The target is a DUF1844 domain-containing protein from Actinomycetota, and the sequence used here may represent just one domain of it. Its binding site is largely helical, with hydrophobic side chains lying among acidic and polar ones. The binder is a 63-residue minibinder with two helices. All structures and binding outcomes described here come from a predictive model rather than from measurement.

Target sequence: MSLWTPDGERPVPPKQSTTQPSSSPTAAQAAPQSASVRGQGGAAIEVTPELAEALATAGIDVATLSPEQIAEATQMLAEMGRVRQEMLAVPASEIVANHLMGIYELGAIHLGENPPNFAEATIAIEALRAVLDRLSGKFADAEPVLRQALTQLQQVFVELKEQVEARPGSPADESDDPDA

Starting design: SIEEIVREFLEAFRRFFRIFEALLESSDGGNPKFVRFLEFIFFQLFDRKYTLFMRKIRKELRQ

Modelled complex:
């Protein structure tokens, strides 16, 4: 399993996960033969190969960790693997379409500022357009929704821009900081 | 349903925060590399679960 760590995935995994715990030359590799369970008061938690590799890559000595820390980190890594598999089961175009809706929302957020933030909204609008044009036809049933979203942003942008530029010295001085 | 999708996400979110808080408390003042390691894992896990959650929400809203 390739697990990302703060140091990145390196091709030099120490096979023996840094060091055998020097207090005990226990054959750590023998431990996995069992589901030996936790009946002993929960003190001994076996380190999975996945955790050992991740700790070694991050430069963490497993001997500095409590059994509870090891168990919790092991549980989090297992959940990461399950979520990765779930993402792999989704077509990439559906994930990208989801991110494009987030970019649409970003654009709408900046157009809804008071006053509207056209510079930031332009970033979102251009990103959405660029991806839709480059990947035209790749989004199946999401494509008309995304195209409508782009058109809406473009129309609102233009309408708000005309509205702001038509204000001639503005009774909107009621905006509280015209002097800023 | 939207309500069921939201409930499942909130339950997962509560579990992840409890695990993360317990790890930070047990590592307080102890091993900063381990804390950074857990922070990166936690952030990645949350980000990926949130992406999948939003995909489900948006698909449900289109239907």
């Amino acid at each position: 399993m390739s697990l990302w760590t703060p140091d990145g995935e390196r091709p030099v995994p120490p096979k023996q996960s840094t060091t055998q715990p020097s207090s005990s030359p226990t054959a750590a590799q023998a431990a996995p033969q069992s589901a030996s369970v936790r009946g002993q008061g929960g003190a001994a938690i076996e380190v999975t190969p996945e955790l050992a590799e991740a700790l070694a890559t991050a430069g963490i000595d497993v001997a500095t960790l409590s059994p509870e820390q090891i168990a919790e980190a092991t549980q989090m890594l297992a959940e990461m693997g399950r979520v990765r598999q779930e993402m792999l089961a989704v077509p990439a175009s559906e994930i990208v379409a989801n991110h494009l809706m987030g970019i649409y929302e970003l654009g709408a957020i900046h157009l809804g500022e008071n006053p509207p933030n056209f510079a930031e909204a332009t970033i979102a609008i251009e990103a959405l357009r660029a991806v839709l044009d480059r990947l035209s036809g790749k989004f199946a049933d999401a494509e008309p929704v995304l195209r409508q979203a782009l058109t809406q942003l473009q129309q609102v942008f233009v309408e708000l821009k005309e509205q702001v530029e038509a204000r001639p010295g503005s009774p909107a001085d009621e905006s509280d900081d015209p002097d800023a | 349903s939207i309500e069921e999708i939201v409930r499942e996400f909130l339950e997962a979110f509560r579990r992840f925060f409890r695990i993360f808080e317990a790890l930070l408390e047990s590592s307080d003042g102890g091993n900063p590399k381990f804390v950074r390691f857990l922070e990166f894992i936690f952030f990645q896990l949350f980000d990926r679960k949130y992406t999948l959650f939003m995909r489900k929400i948006r698909k449900e809203l289109r239907q």

The binder's second helix makes most of the initial contacts, running from a hydrophobic patch around the target's Leu55 and Ile60, past Met80 and Met87, to a polar region around Glu94, Asn98 and Glu105. Each round changes residues of the binder and is compared with the best design so far.

The first round changes Leu45 to Ile and Arg48 to Glu, which the model estimates will boost binding. Both lie in the second helix. Ile45 keeps the leucine's contacts with the target's Glu79 and Met80 and adds Met76. Glu48 still lies against Met87, but now also forms a salt bridge with the target's Arg84, where arginine offered only a like charge. Either change could be responsible, and both are carried forward.

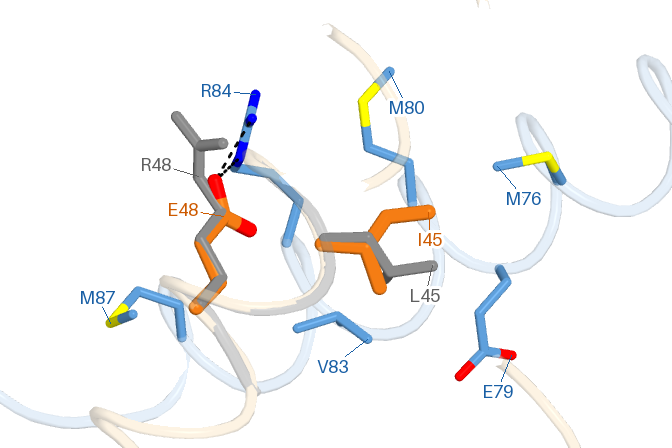
Leu45 to Ile and Arg48 to Glu near the target's Met76, Met80, Arg84 and Met87, with old side chains in gray, new ones in orange and target residues in blue. Here and below, any dashes link polar atoms that lie close in one sampled model; the text counts only contacts that most of the models share.

Changing Leu23 to Ile in the first helix and Leu52 to Ile in the second is likely a setback. Position 23 still meets the target's Glu72 and Met76, and position 52 still meets Glu86 and Met87, so the contacts do not explain the result. Isoleucine branches closer to the backbone and may suit these helices less well. Both leucines stay.

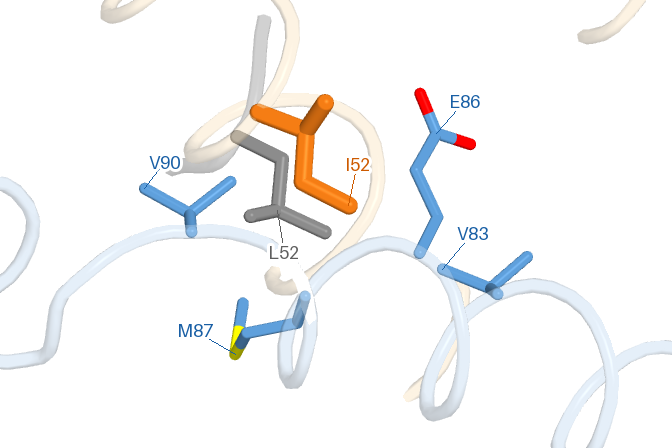
Leu52 to Ile beside the target's Val83, Glu86, Met87 and Val90.

According to the prediction, changing Glu48 to Gln and Leu52 to Phe makes the binder worse at holding the target. The neutral glutamine trades the salt bridge to the target's Arg84 for a hydrogen bond to that residue's backbone. The phenylalanine reaches Val90 but leaves Met87, perhaps because its ring fits poorly where leucine sat. Neither change is kept.

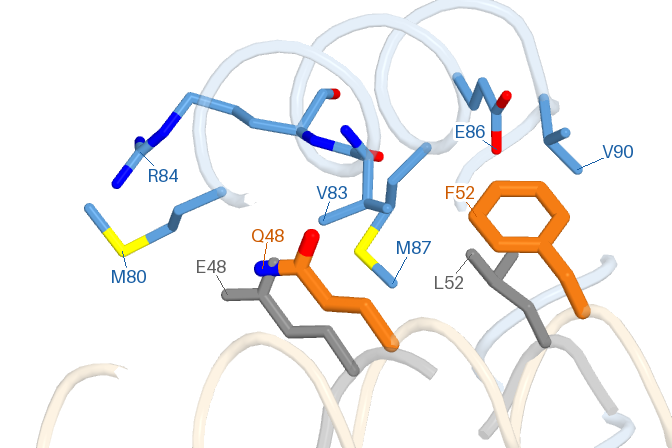
Glu48 to Gln and Leu52 to Phe with the target's Val83, Arg84, Glu86, Met87 and Val90.

After changing Leu23 to Ala and Arg55 to Tyr, predicted binding is stronger. The small alanine keeps the target's Glu72 but loses Met76. In the second helix, Arg55 touched Val90 and formed a salt bridge with Glu94; the tyrosine rests against Val90, Glu94 and Asn98 and hydrogen-bonds to Glu94. A broad ring with a polar tip plausibly suits this mixed surface, although its effect cannot be separated from the alanine's. Both enter the best design so far.

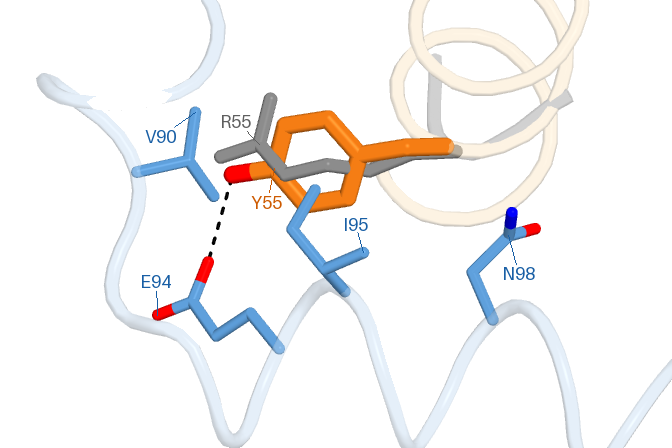
Arg55 to Tyr among the target's Val90, Glu94, Ile95 and Asn98.

Should Phe34 be changed to Lys and Arg58 to Lys, recognition of the target is expected to deteriorate sharply. The model cannot place this binder with confidence, so only the old contacts offer clues. Phe34, early in the second helix, sat among the target's Leu55, Ile60, Leu65, Gln69 and Ala73, a mostly nonpolar setting that would probably resist a charge. Arg58, late in that helix, bonded to Asn98 and Glu105. The pair is discarded.

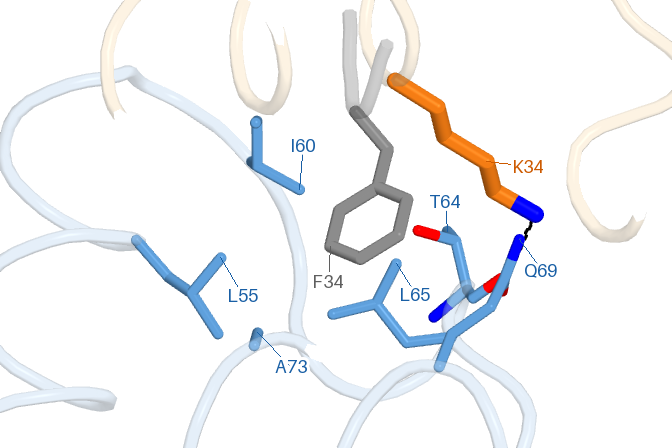
Phe34 to Lys with the target's Leu55, Ile60, Leu65, Gln69 and Ala73.

For Phe37 to Gln together with Tyr55 to Arg, the model estimates diminished binding. Phe37, a turn along from Phe34, covered the target's Leu51, Ala54, Leu55 and Ile60, whereas the polar glutamine meets only Gly59. Arg55 recovers its salt bridge with Glu94 but lacks the tyrosine's contact with Asn98. Lost hydrophobic burial is a reasonable explanation, and both aromatic residues remain.

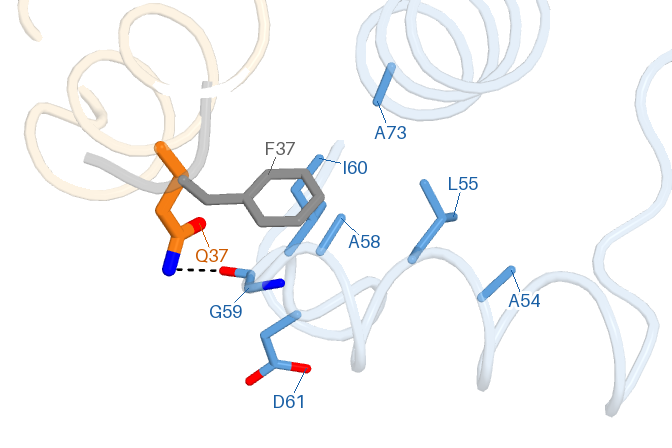
Phe37 to Gln near the target's Ala54, Leu55, Gly59 and Ile60.

Changing Leu38 to Phe and Glu48 to Leu is likely a wash. Leu38, in the second helix, only grazed the target's Met76, while the larger ring engages Glu72, Ala73 and Met76. Leu48 keeps Val83 and Met87 but gives up the salt bridge with Arg84. The gain may offset the loss, or neither may matter much. The best design so far stands.

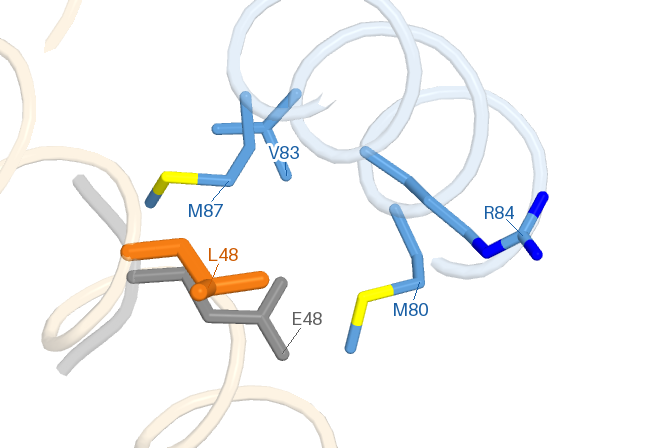
Glu48 to Leu beside the target's Met80, Val83, Arg84 and Met87.

The prediction is that changing Phe20 to Leu and Phe37 to Ile makes the binder far worse at holding the target. Phe20, in the first helix, leaned on the target's Met76, which the leucine no longer reliably reaches. Ile37 retains Ala54, Leu55 and Ile60 but misses Leu51. Both replacements are hydrophobic, which suggests that size and shape matter at one or both positions. The phenylalanines are retained.

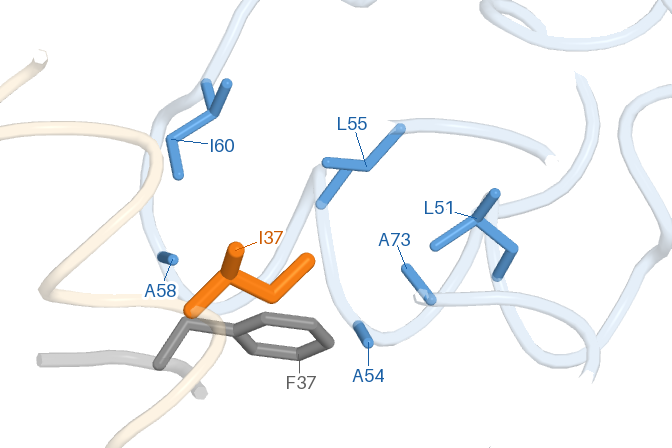
Phe37 to Ile among the target's Leu51, Ala54, Leu55 and Ile60.

With Leu52 changed to Arg and Arg58 to Lys, computed binding is much weaker. Arg52 abandons the target's Glu86 and Met87 and merely brushes Val90. Lys58 preserves the Met101 contact and the salt bridge to Glu105, but loses arginine's hydrogen bonds to the side chain and backbone of Asn98. Lysine thus supplies the charge without the bonding reach of a guanidinium group, though the cost may lie at either position. Neither change survives.

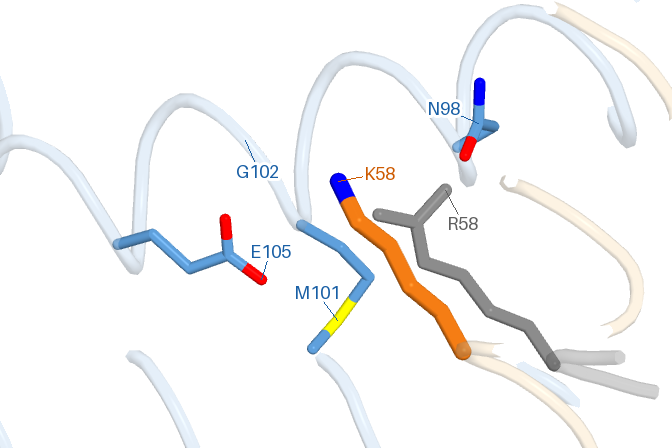
Arg58 to Lys with the target's Asn98, Met101 and Glu105.

If Leu52 is changed to Gln and Arg62 to Lys, recognition is predicted to deteriorate greatly. Gln52 gains a hydrogen bond to the backbone of the target's Val83 but loses Met87, as phenylalanine and arginine did. Near the binder's C-terminus, Lys62 holds Val145 but lets go of Ala142. The new polar bond seems a poor exchange for these nonpolar contacts, and the pair is dropped.

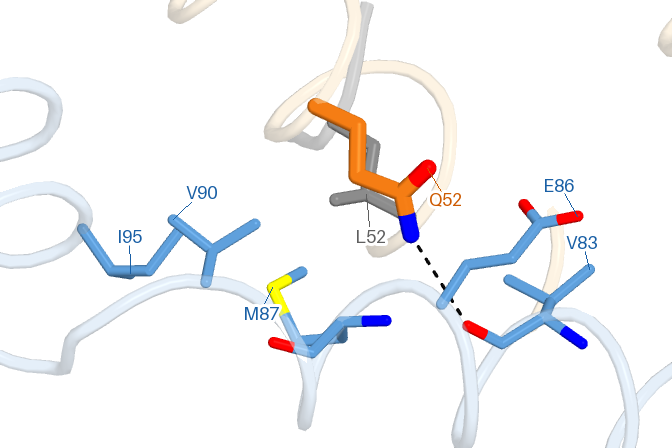
Leu52 to Gln near the target's Val83, Glu86 and Met87.

The model estimates that changing Ile19 to Met and Met54 to Arg leaves binding about unchanged. In the first helix, Ile19 touched only the target's Gln75, and the longer methionine adds Met76 and Glu79. In the second, Met54 hardly met Asn98, whereas arginine forms a salt bridge with Glu105. The binder's nearby Arg58 loses some contact with Asn98, but why the additions bring no benefit is unclear. Neither is adopted in this round.

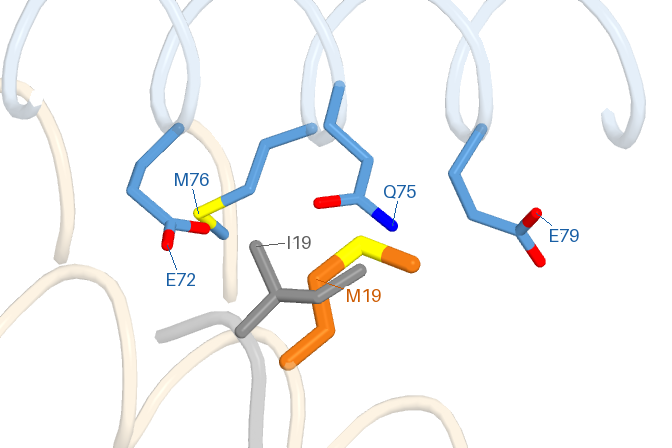
Ile19 to Met alongside the target's Gln75, Met76 and Glu79.

Changing Tyr55 to Gly and Arg58 to Gln is likely a step backward. Glycine gives up the ring's hold on the target's Val90 and Glu94, and tends to loosen a helix. Gln58 still lies against Asn98 and Met101, but without the hydrogen bonds or the salt bridge to Glu105. Both changes probably weaken this end of the interface, and both are set aside.

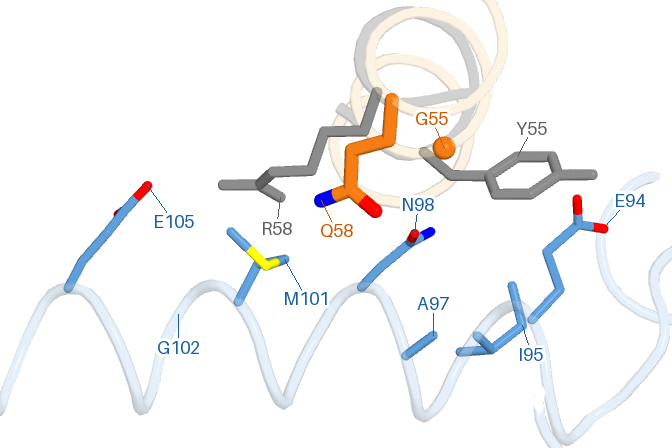
Tyr55 to Gly and Arg58 to Gln with the target's Glu94, Asn98, Met101 and Glu105.

By the prediction, changing Gln44 to Thr and Glu48 to Arg makes the binder no better or worse at holding the target. Thr44, midway along the second helix, touches the target's Met80 just as glutamine did. Arg48 keeps Val83 and Met87 but loses Arg84. This is another sign that the salt bridge is dispensable, and it cautions against crediting Glu48 for the first round. The best design so far is unaltered.

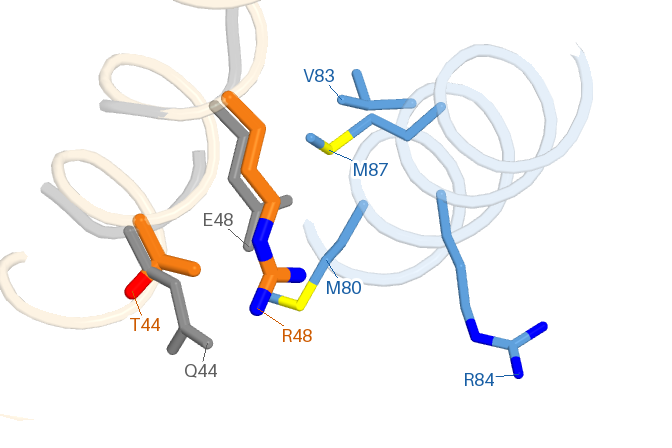
Gln44 to Thr and Glu48 to Arg beside the target's Met80, Val83, Arg84 and Met87.

Following Ile19 to Met and Ser27 to Ala, modelled binding is stronger. Met19 again spans the target's Gln75, Met76 and Glu79. Ala27, also in the first helix, gives up the serine's hydrogen bond to Gln69 and scarcely contacts it. Since Met19 brought no gain when paired with Arg54, its partner appears to matter: alanine may steady the helix, or Arg54 may have masked a benefit. Both changes are carried forward.

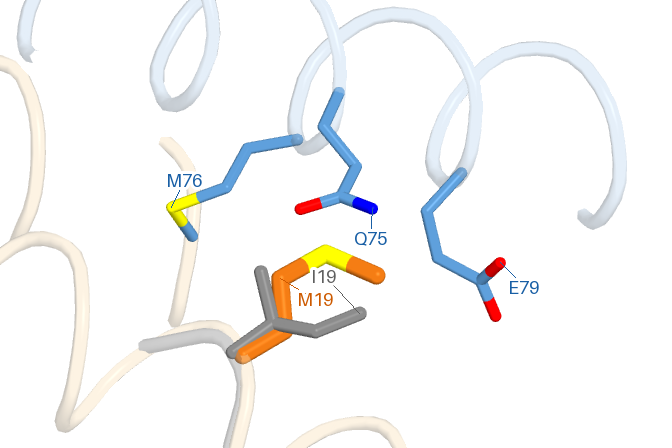
Ile19 to Met with the target's Gln75, Met76 and Glu79, the earlier binder overlaid on the new pose.

Should Ala22 be changed to Asn and Lys49 to Phe, recognition is expected to deteriorate. In the first helix, position 22 only skims the target's Glu72 with either residue. In the second, Phe49 keeps Val83 but forfeits the lysine's salt bridge with Glu79, and the binder's Lys59 loses its bridge to Glu94. Poorer charge pairing is a plausible cause, and the changes are rejected.

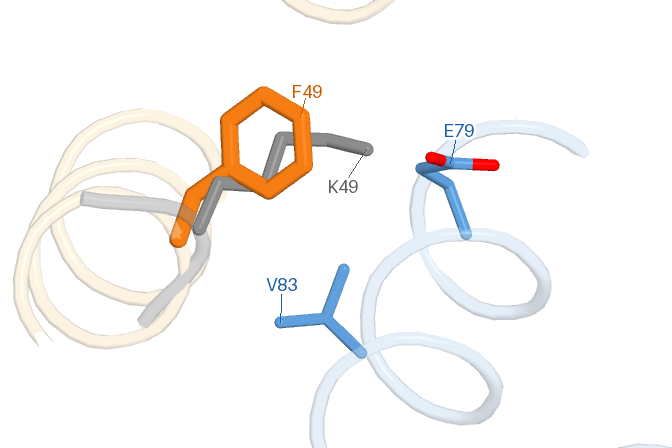
Lys49 to Phe next to the target's Glu79 and Val83.

The best design overall carries Ile19 to Met, Leu23 to Ala, Ser27 to Ala, Leu45 to Ile, Arg48 to Glu and Arg55 to Tyr. It is predicted to bind far better than the starting design, with a confidently modelled interface.

Final design: SIEEIVREFLEAFRRFFRMFEAALESADGGNPKFVRFLEFIFFQIFDEKYTLFMYKIRKELRQ

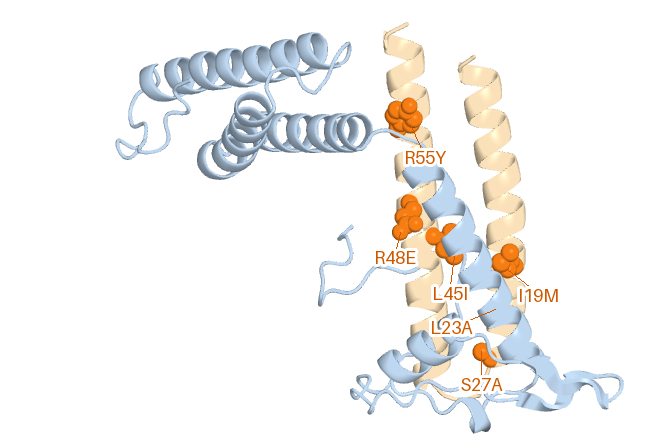
The final complex, with the target in pale blue, the binder in pale orange and side chains that differ from the start as orange spheres.

Because changes came in pairs, preferences at single positions remain inferences. The predictions favor large aromatic side chains at binder positions 34 and 37, over the target's Leu55 and Ile60. Around the target's Met76 and Met80, they favor hydrophobic residues: Phe20, Ile41, Ile45 and, less certainly, Met19. Further along, they favor Leu52 against Met87, Tyr55 across Val90, Glu94 and Asn98, and Arg58 bonded to both Asn98 and Glu105. The binder's Lys49 and Arg62 also appear worth keeping, facing the target's Glu79 and the region around Ala142 respectively.

Position 48 seems tolerant, and alanine serves at positions 23 and 27. The predictions argue against shrinking the phenylalanines or making them polar, replacing Leu52 even with a close relative, treating lysine as a stand-in for Arg58, and removing the positive charge opposite the target's Glu79.